Researcher: The target is a HicA family toxin from a type II toxin-antitoxin system: MRRKKYTKIPAISGKKLIRLLKKDGWNRARNTSDGMCLKKKVGNRIRVTYIDNTSKSLPIGTLMAILSDKQTGLGKKGLLELINRYGL

The starting nanobody, numbered sequentially along its chain, is: QVQLVESGGGLVQAGGSLRLSCAASGFTSRIIITHWYRQAPGKEREWVAAIFVDGGETHYADSVKGRFTISRDNAKNTVYLQMNSLKPEDTAVYYCNVNAVTPSLRLPPYWGQGTQVTVSS

The two are predicted to dock like this:
Amino acid sequence: MRRKKYTKIPAISGKKLIRLLKKDGWNRARNTSDGMCLKKKVGNRIRVTYIDNTSKSLPIGTLMAILSDKQTGLGKKGLLELINRYGL
Amino acid sequence: QVQLVESGGGLVQAGGSLRLSCAASGFTSRIIITHWYRQAPGKEREWVAAIFVDGGETHYADSVKGRFTISRDNAKNTVYLQMNSLKPEDTAVYYCNVNAVTPSLRLPPYWGQGTQVTVSS
């Protein structure tokens, strides 16, 4: 069965995004009561992101901040690639 | 209102030691990680070390492993960089950089103004 292919970022929950990032080599730095800090060494630095561990869809502003160069650096294209590779 | 103040820089001979401090104040949000970066004249800013507040997990650039130690005093909200066996190539302005969780669950970066370290041969 062929998986749905996304051309635009769908609504995505914090829990689903955490799962996708773990498949992309991000590791837990710590849990909090509300979310998870993930880390990954990318190039010559350690990158961090913080994601609310919720089943609710992330607000678009929150999602864009997570994808930005200040956090994961994935961008929209990087997230789409993960979604299409691993499933939403 | 949010401030990061680096201190402890100075002039030291090769083989010497310095301890840098990064004091954080005015943070109403939770600090997750503190980094040290450095920038030598004419070079790009280089990541040096990081410490996570929770659990104290530390990370180092290969160029400083075994010589530099990052640590944190939670009571003072201060992070330290102990620099031993200093080399002329460690000469740079050292910046502390903090990521904190905000109400919007963002990790905005905060930067100090830097402290000069000069290692003479």
């Amino acid at each position: 069965m062929r998986r749905k292919k996304y051309t635009k970022i769908p609504a995505i929950s914090g829990k689903k995004l955490i799962r996708l990032l773990k498949k992309d080599g991000w590791n837990r730095a710590r849990n909090t009561s509300d979310g998870m800090c993930l880390k990954k060494k990318v190039g010559n630095r350690i990158r961090v992101t913080y994601i609310d561990n919720t089943s609710k869809s992330l607000p678009i502003g929150t999602l864009m901040a997570i994808l930005s160069d200040k956090q994961t650096g994935l961008g929209k294209k990087g997230l789409l690639e993960l979604i299409n590779r691993y499933g939403l | 209102q949010v401030q990061l103040v680096e201190s402890g820089g100075g002039l030291v001979q090769a083989g010497g030691s310095l301890r840098l401090s990064c004091a954080a104040s005015g943070f109403t949000s939770r600090i997750i990680i503190t980094h040290w970066y450095r920038q030598a004249p004419g070079k790009e800013r280089e990541w040096v070390a990081a410490i996570f507040v929770d659990g104290g997990e530390t990370h180092y650039a290969d160029s400083v492993k075994g010589r530099f130690t990052i640590s944190r005093d939670n009571a003072k909200n201060t992070v330290y960089l102990q620099m031993n066996s200093l080399k002329p190539e460690d000469t740079a302005v050292y910046y502390c950089n903090v990521n904190a969780v905000t109400p919007s669950l963002r990790l905005p970066p905060y930067w100090g103004q830097g402290t000069q370290v000069t290692v003479s041969s």

Where does it sit?

Modeller: Against target strands bearing nonpolar A29, C37, I46, V48 and Y50 and positively charged R30 and K39. All structures and outcomes here are computed predictions, not measurements. Each variant is compared with the reference, the best design so far.

Researcher: In the binder, CDR2's D54 forms a salt bridge with target R30, and CDR3's S104 has no steady contact. What do D54E and S104G do to binding?

Modeller: Nothing notable; predicted binding holds steady. E54 loses the bridge and only grazes target R28, A29 and R30, while G104 stays free. That bridge seems dispensable.

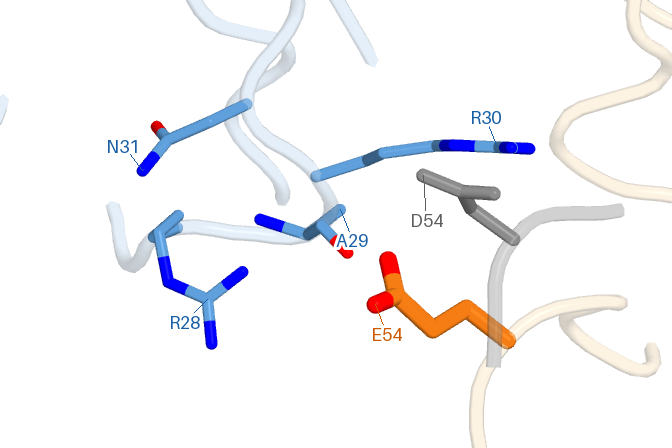
D54E near target R28 to N31, with the old side chain gray, the new one orange and target residues blue. Throughout, dashed lines are the polar contacts of just the one model drawn; a bond that most other predictions lack is treated as absent in the text.

Researcher: CDR2's F52 rests on target A29, K39, I46 and V48, and CDR3's L107 on target V48, T49 and Y50. Is F52Y with L107T better, worse or a tie?

Modeller: Far worse, with no reliable pose predicted. Both substitutions add a hydroxyl to largely nonpolar contacts, so either could be responsible.

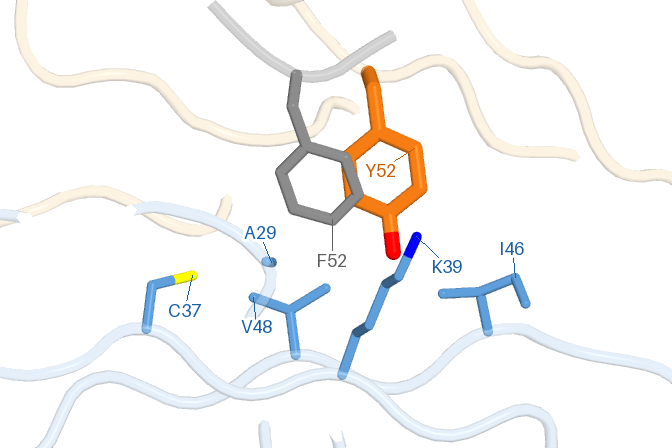
F52Y among target A29, C37, K39, I46 and V48.

Researcher: CDR1's R30 sits near the target's like-charged R30, and CDR2's H59 lies against target I46. Does R30Y with H59A at least match the reference?

Modeller: No, it is predicted to fall far short, without a dependable pose. Losing histidine's packing may outweigh any relief from repulsion, or tyrosine may itself fit poorly.

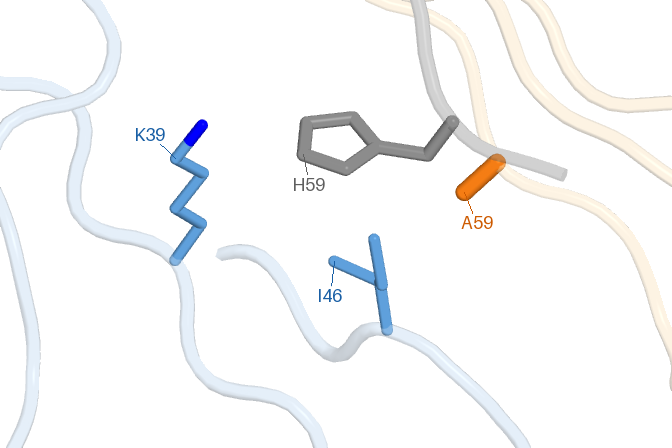
H59A beside target K39 and I46.

Researcher: Binder L107 covers target V48 to Y50, while CDR3's P109 has no lasting contact. Do L107V and P109A make the binder stick better?

Modeller: No, predicted binding worsens and the placement becomes uncertain. Valine may reach the strand poorly, or losing proline may loosen the loop.

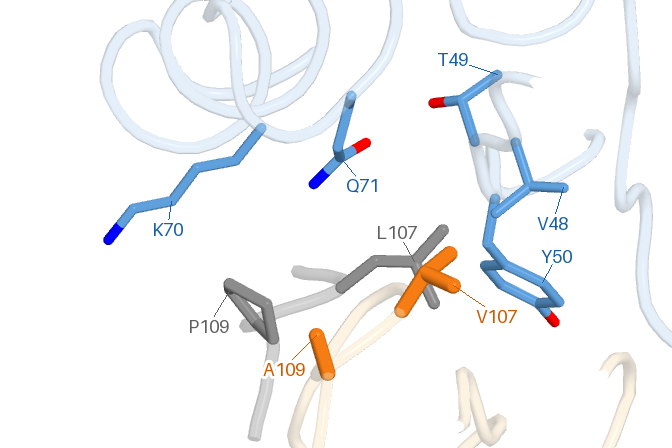
L107V and P109A with target V48, T49, Y50, K70 and Q71.

Researcher: CDR1's I32 contacts target C37, and CDR3's N99 contacts target V48. Is I32T with N99E worth synthesizing for tighter binding?

Modeller: No, it is predicted to bind far worse, and no convincing pose emerges. Threonine offers C37 less nonpolar surface, a possible cause that cannot be separated here from the added charge.

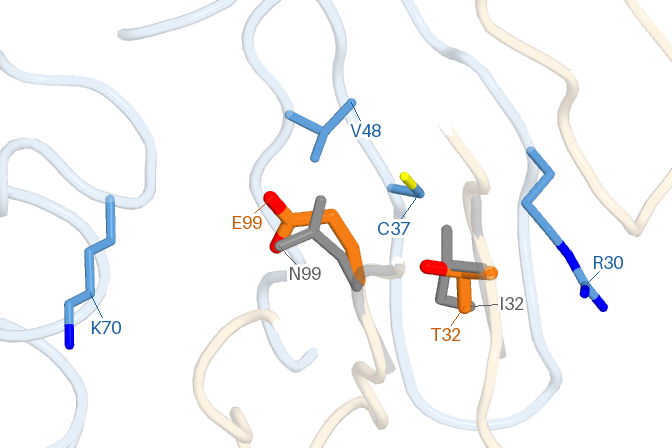
N99E and I32T laid onto the earlier pose, with target R30, C37, V48 and K70.

Researcher: Binder F52 fills the patch around target A29 and V48, and binder D54 pairs with target R30. Is F52V with D54R affinity-enhancing, affinity-reducing or neutral?

Modeller: Strongly affinity-reducing in the prediction, with no trustworthy pose. Valine probably underfills the patch, and arginine could repel target R30.

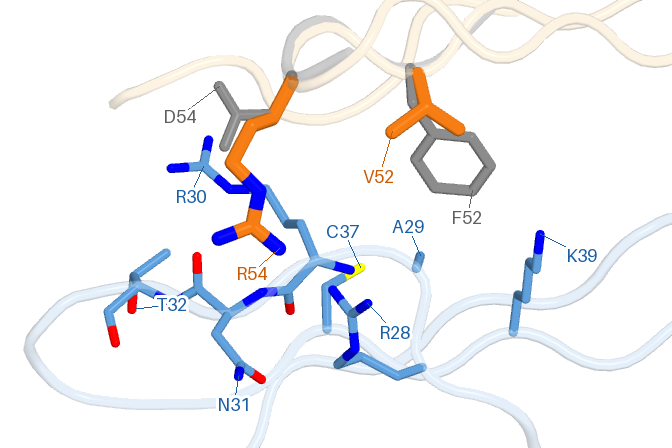
F52V and D54R laid onto the earlier pose, with target R28 to T32, C37 and K39.

Researcher: CDR2's E57 forms a salt bridge with target K39, and CDR3's R106 just brushes target Q71. What do E57D and R106L do?

Modeller: They strengthen predicted binding, so this variant becomes the reference. D57 keeps the bridge, and L106 settles on target V48, Y50 and Q71. The pose shifts: binder R30 and D62 pair with target D34 and K41 respectively, while binder I33, N99 and L107 stop packing on V48. Leucine plausibly suits this nonpolar surface better than arginine, though neither substitution is isolated.

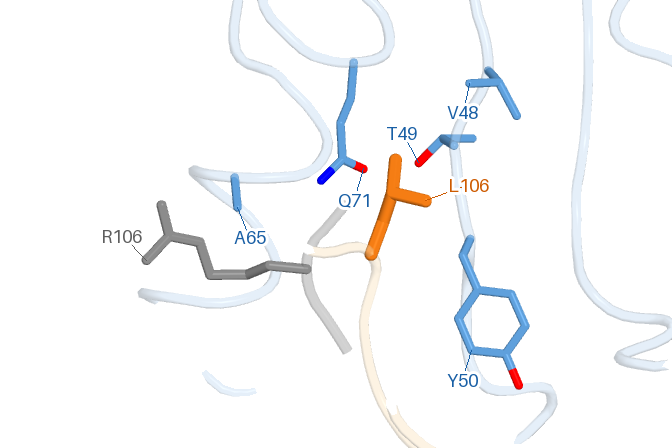
R106L with target V48, T49, Y50, A65 and Q71.

Researcher: Binder I32 still meets target C37, and CDR3's P103 skims target Y50. How would you tag I32F with P103L?

Modeller: Worse, as modelled. F32 keeps the C37 contact, but L103 has no steady partner, and the bridges to target D34 and K41 disappear. Extra bulk or a looser loop may disturb the fit.

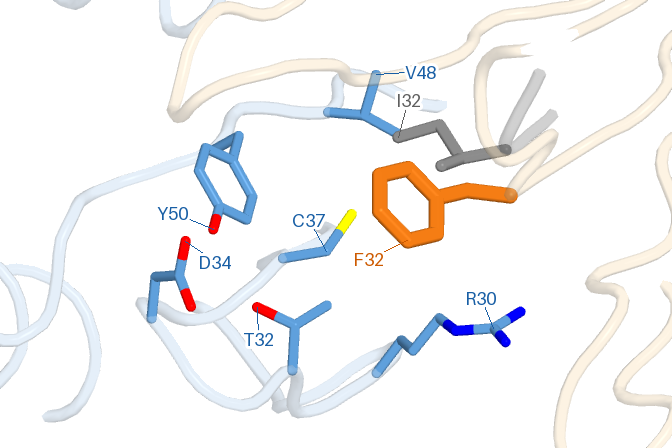
I32F among target R30, T32, D34, C37, V48 and Y50.

Researcher: Binder R30 now pairs with target D34, and binder D54 lies against target N31 and T32. Both hydrogen-bond to target S33. Does R30Y with D54S hold level with the reference?

Modeller: No, its predicted binding falls short. Y30 only grazes target R30, and S54 target A29. Losing both sides of that polar network is the likely cost.

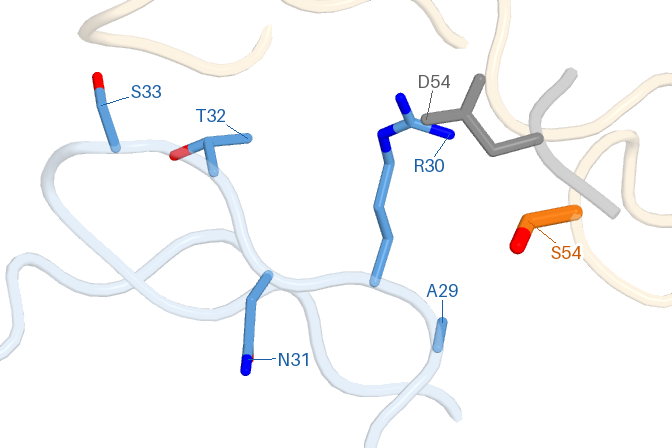
D54S beside target A29 to S33.

Researcher: With binder D54 on target N31 to S33 and binder S104 skimming target Y50, do D54E and S104G improve binding on this reference?

Modeller: No, predicted binding stays roughly where it was. E54 pairs with target R30 instead, and G104 brushes target Y50 and D52. The new bridge may offset those lost at target D34 and K41.

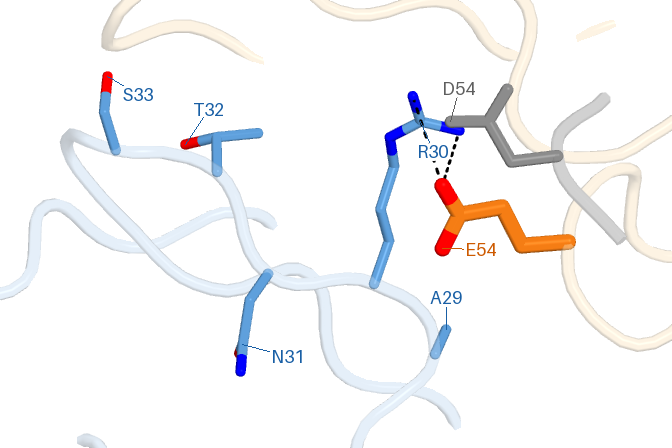
D54E beside target A29 to S33.

Researcher: Binder R30 holds target S33 and D34, and binder L106 covers target V48, Y50 and Q71. Is R30Y with L106G worth making?

Modeller: No, it is expected to bind worse. The pose moves, leaving Y30 with a faint contact to target R30 and G106 with one to target Y50. Glycine cannot replace leucine's packing, but R30Y appears only in weaker variants and may share the blame.

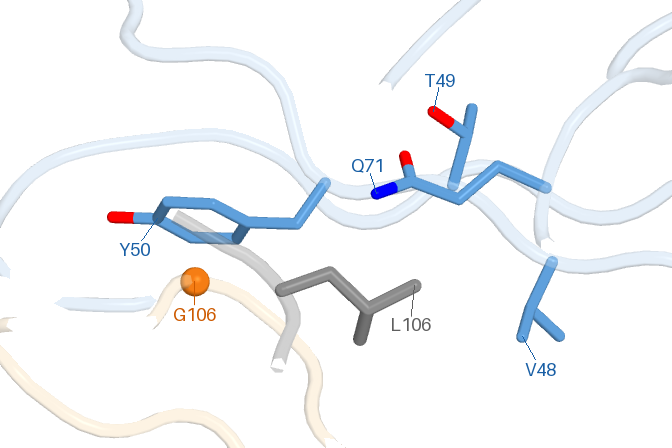
L106G with target V48, T49, Y50 and Q71.

Researcher: Binder I32 sits on target C37, and binder P109 has no steady partner. How do you classify I32Y with P109F?

Modeller: Predicted to be sharply affinity-reducing, with the pose unresolved. Tyrosine may crowd the space by C37, although replacing proline could also reshape CDR3.

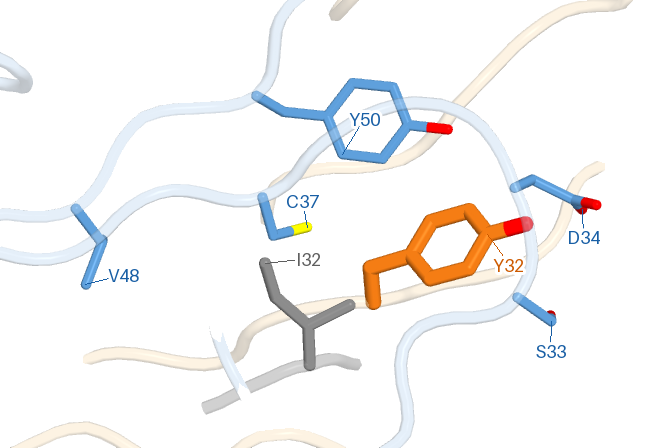
I32Y among target S33, D34, C37, V48 and Y50.

Researcher: Binder D54 hydrogen-bonds to target S33, and binder D57 pairs with target K39. What do D54H and D57E do?

Modeller: Little; computed binding holds steady. H54 rests on target N31 without those hydrogen bonds, and E57 keeps the bridge. Either acid appears to serve at 57, which hints that L106 drove the earlier gain.

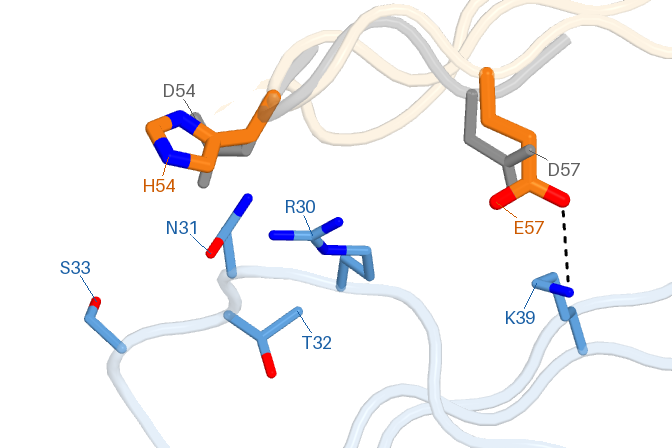
D54H and D57E with target R30 to S33 and K39.

Researcher: Binder N99 now only brushes target V48, as binder S104 does target Y50. Is N99E with S104G better, worse or a tie?

Modeller: Better in the prediction, and it becomes the reference. E99 lightly touches target V48 and K70, and G104 target Y50 and D52. Binder I33 regains V48, and L106 trades target Y50 for T49. Glutamate may benefit from the nearby lysine and glycine may let the loop settle, but these faint contacts do not establish a cause. N99E is evidently acceptable here, casting more suspicion on the earlier I32T.

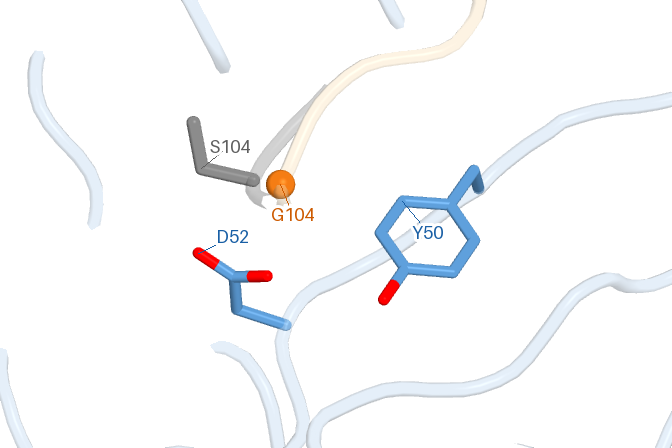
S104G beside target Y50 and D52.

Researcher: In CDR1, I31 has no steady contact and I33 leans on target V48. Does I31P with I33V match the reference?

Modeller: Yes, and it is predicted to surpass it, becoming the new reference. P31 makes no lasting contact and V33 only skims V48, while binder I32 regains packing on target C37. Proline may steady the loop, since the substituted residues' own contacts do not explain the gain.

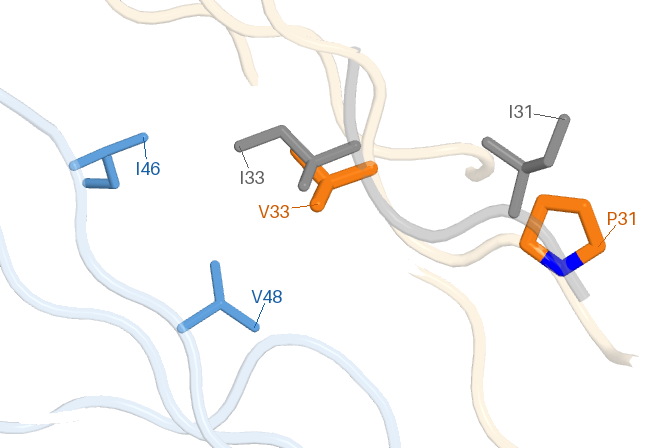
I33V and I31P with target I46 and V48.

Researcher: Binder F52 spans target A29, K39 and V48, and the backbone of binder G104 now hydrogen-bonds to target D52. Do F52T and G104H improve binding?

Modeller: No, they make predicted binding much worse. T52 keeps only K39, and H104 loses the hydrogen bond, just brushing target Y50 and D52. Threonine seems too small for the patch, and histidine may restrict the backbone.

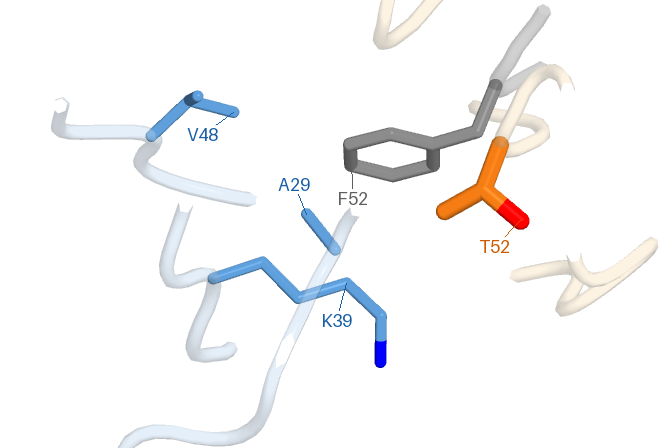
F52T with target A29, K39 and V48.

Researcher: Binder F52 occupies that same patch, and CDR3's V101 rests on target Y50. Is F52H with V101I worth synthesizing?

Modeller: No, it is predicted to bind far worse, with no credible pose. Histidine's polar ring may suit the patch poorly, or isoleucine may crowd Y50.

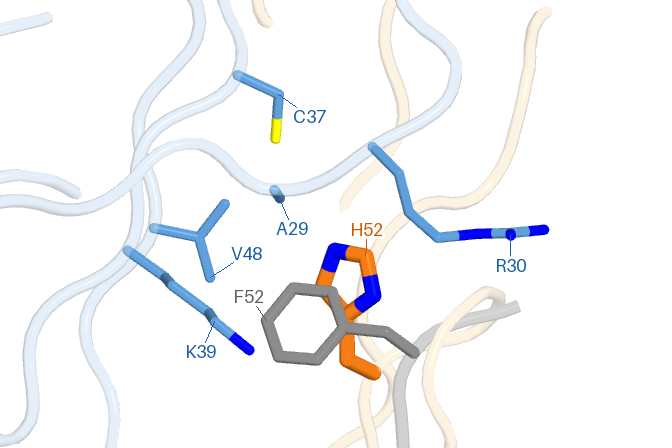
F52H among target A29, R30, C37, K39 and V48.

Researcher: Which design comes out best overall?

Modeller: The one carrying I31P, I33V, E57D, N99E, S104G and R106L. It is predicted to bind far better than the start, with moderate confidence in its interface. Its sequence is: QVQLVESGGGLVQAGGSLRLSCAASGFTSRPIVTHWYRQAPGKEREWVAAIFVDGGDTHYADSVKGRFTISRDNAKNTVYLQMNSLKPEDTAVYYCNVEAVTPGLLLPPYWGQGTQVTVSS

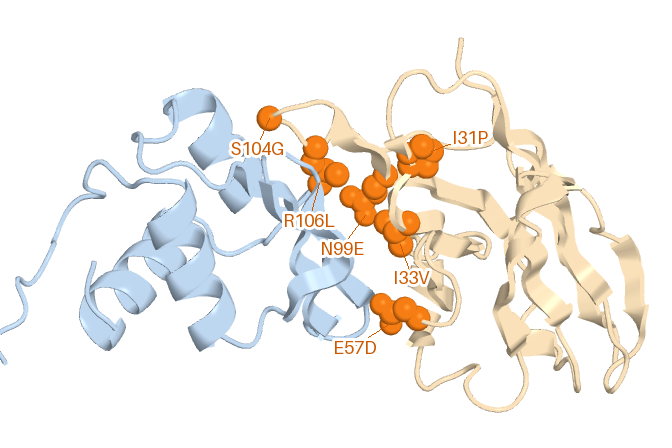
The final complex, with the target pale blue, the binder pale orange and side chains that differ from the start as orange spheres.

Researcher: What does this target want from a binder?

Modeller: The predictions favor nonpolar packing across its strands: binder F52 on target A29, K39 and V48, binder I32 on target C37, binder V101 on target Y50, and binder L106 on target V48, T49 and Q71. Binder W47 and H59 cover target I46 throughout the start-to-finish comparison.

Around that core, they favor an acid at binder 57 for target K39 and glycine at 104, whose backbone reaches target D52. Proline at 31, valine at 33 and glutamate at 99 accompany gains. Binder 54 ends up paired with target R30 again, but tolerates glutamate or histidine.

They argue against smaller or more polar residues at binder 52, aromatics or threonine at 32, tyrosine at 30 and glycine at 106. Each comes with a second substitution, so these cautions remain inferences.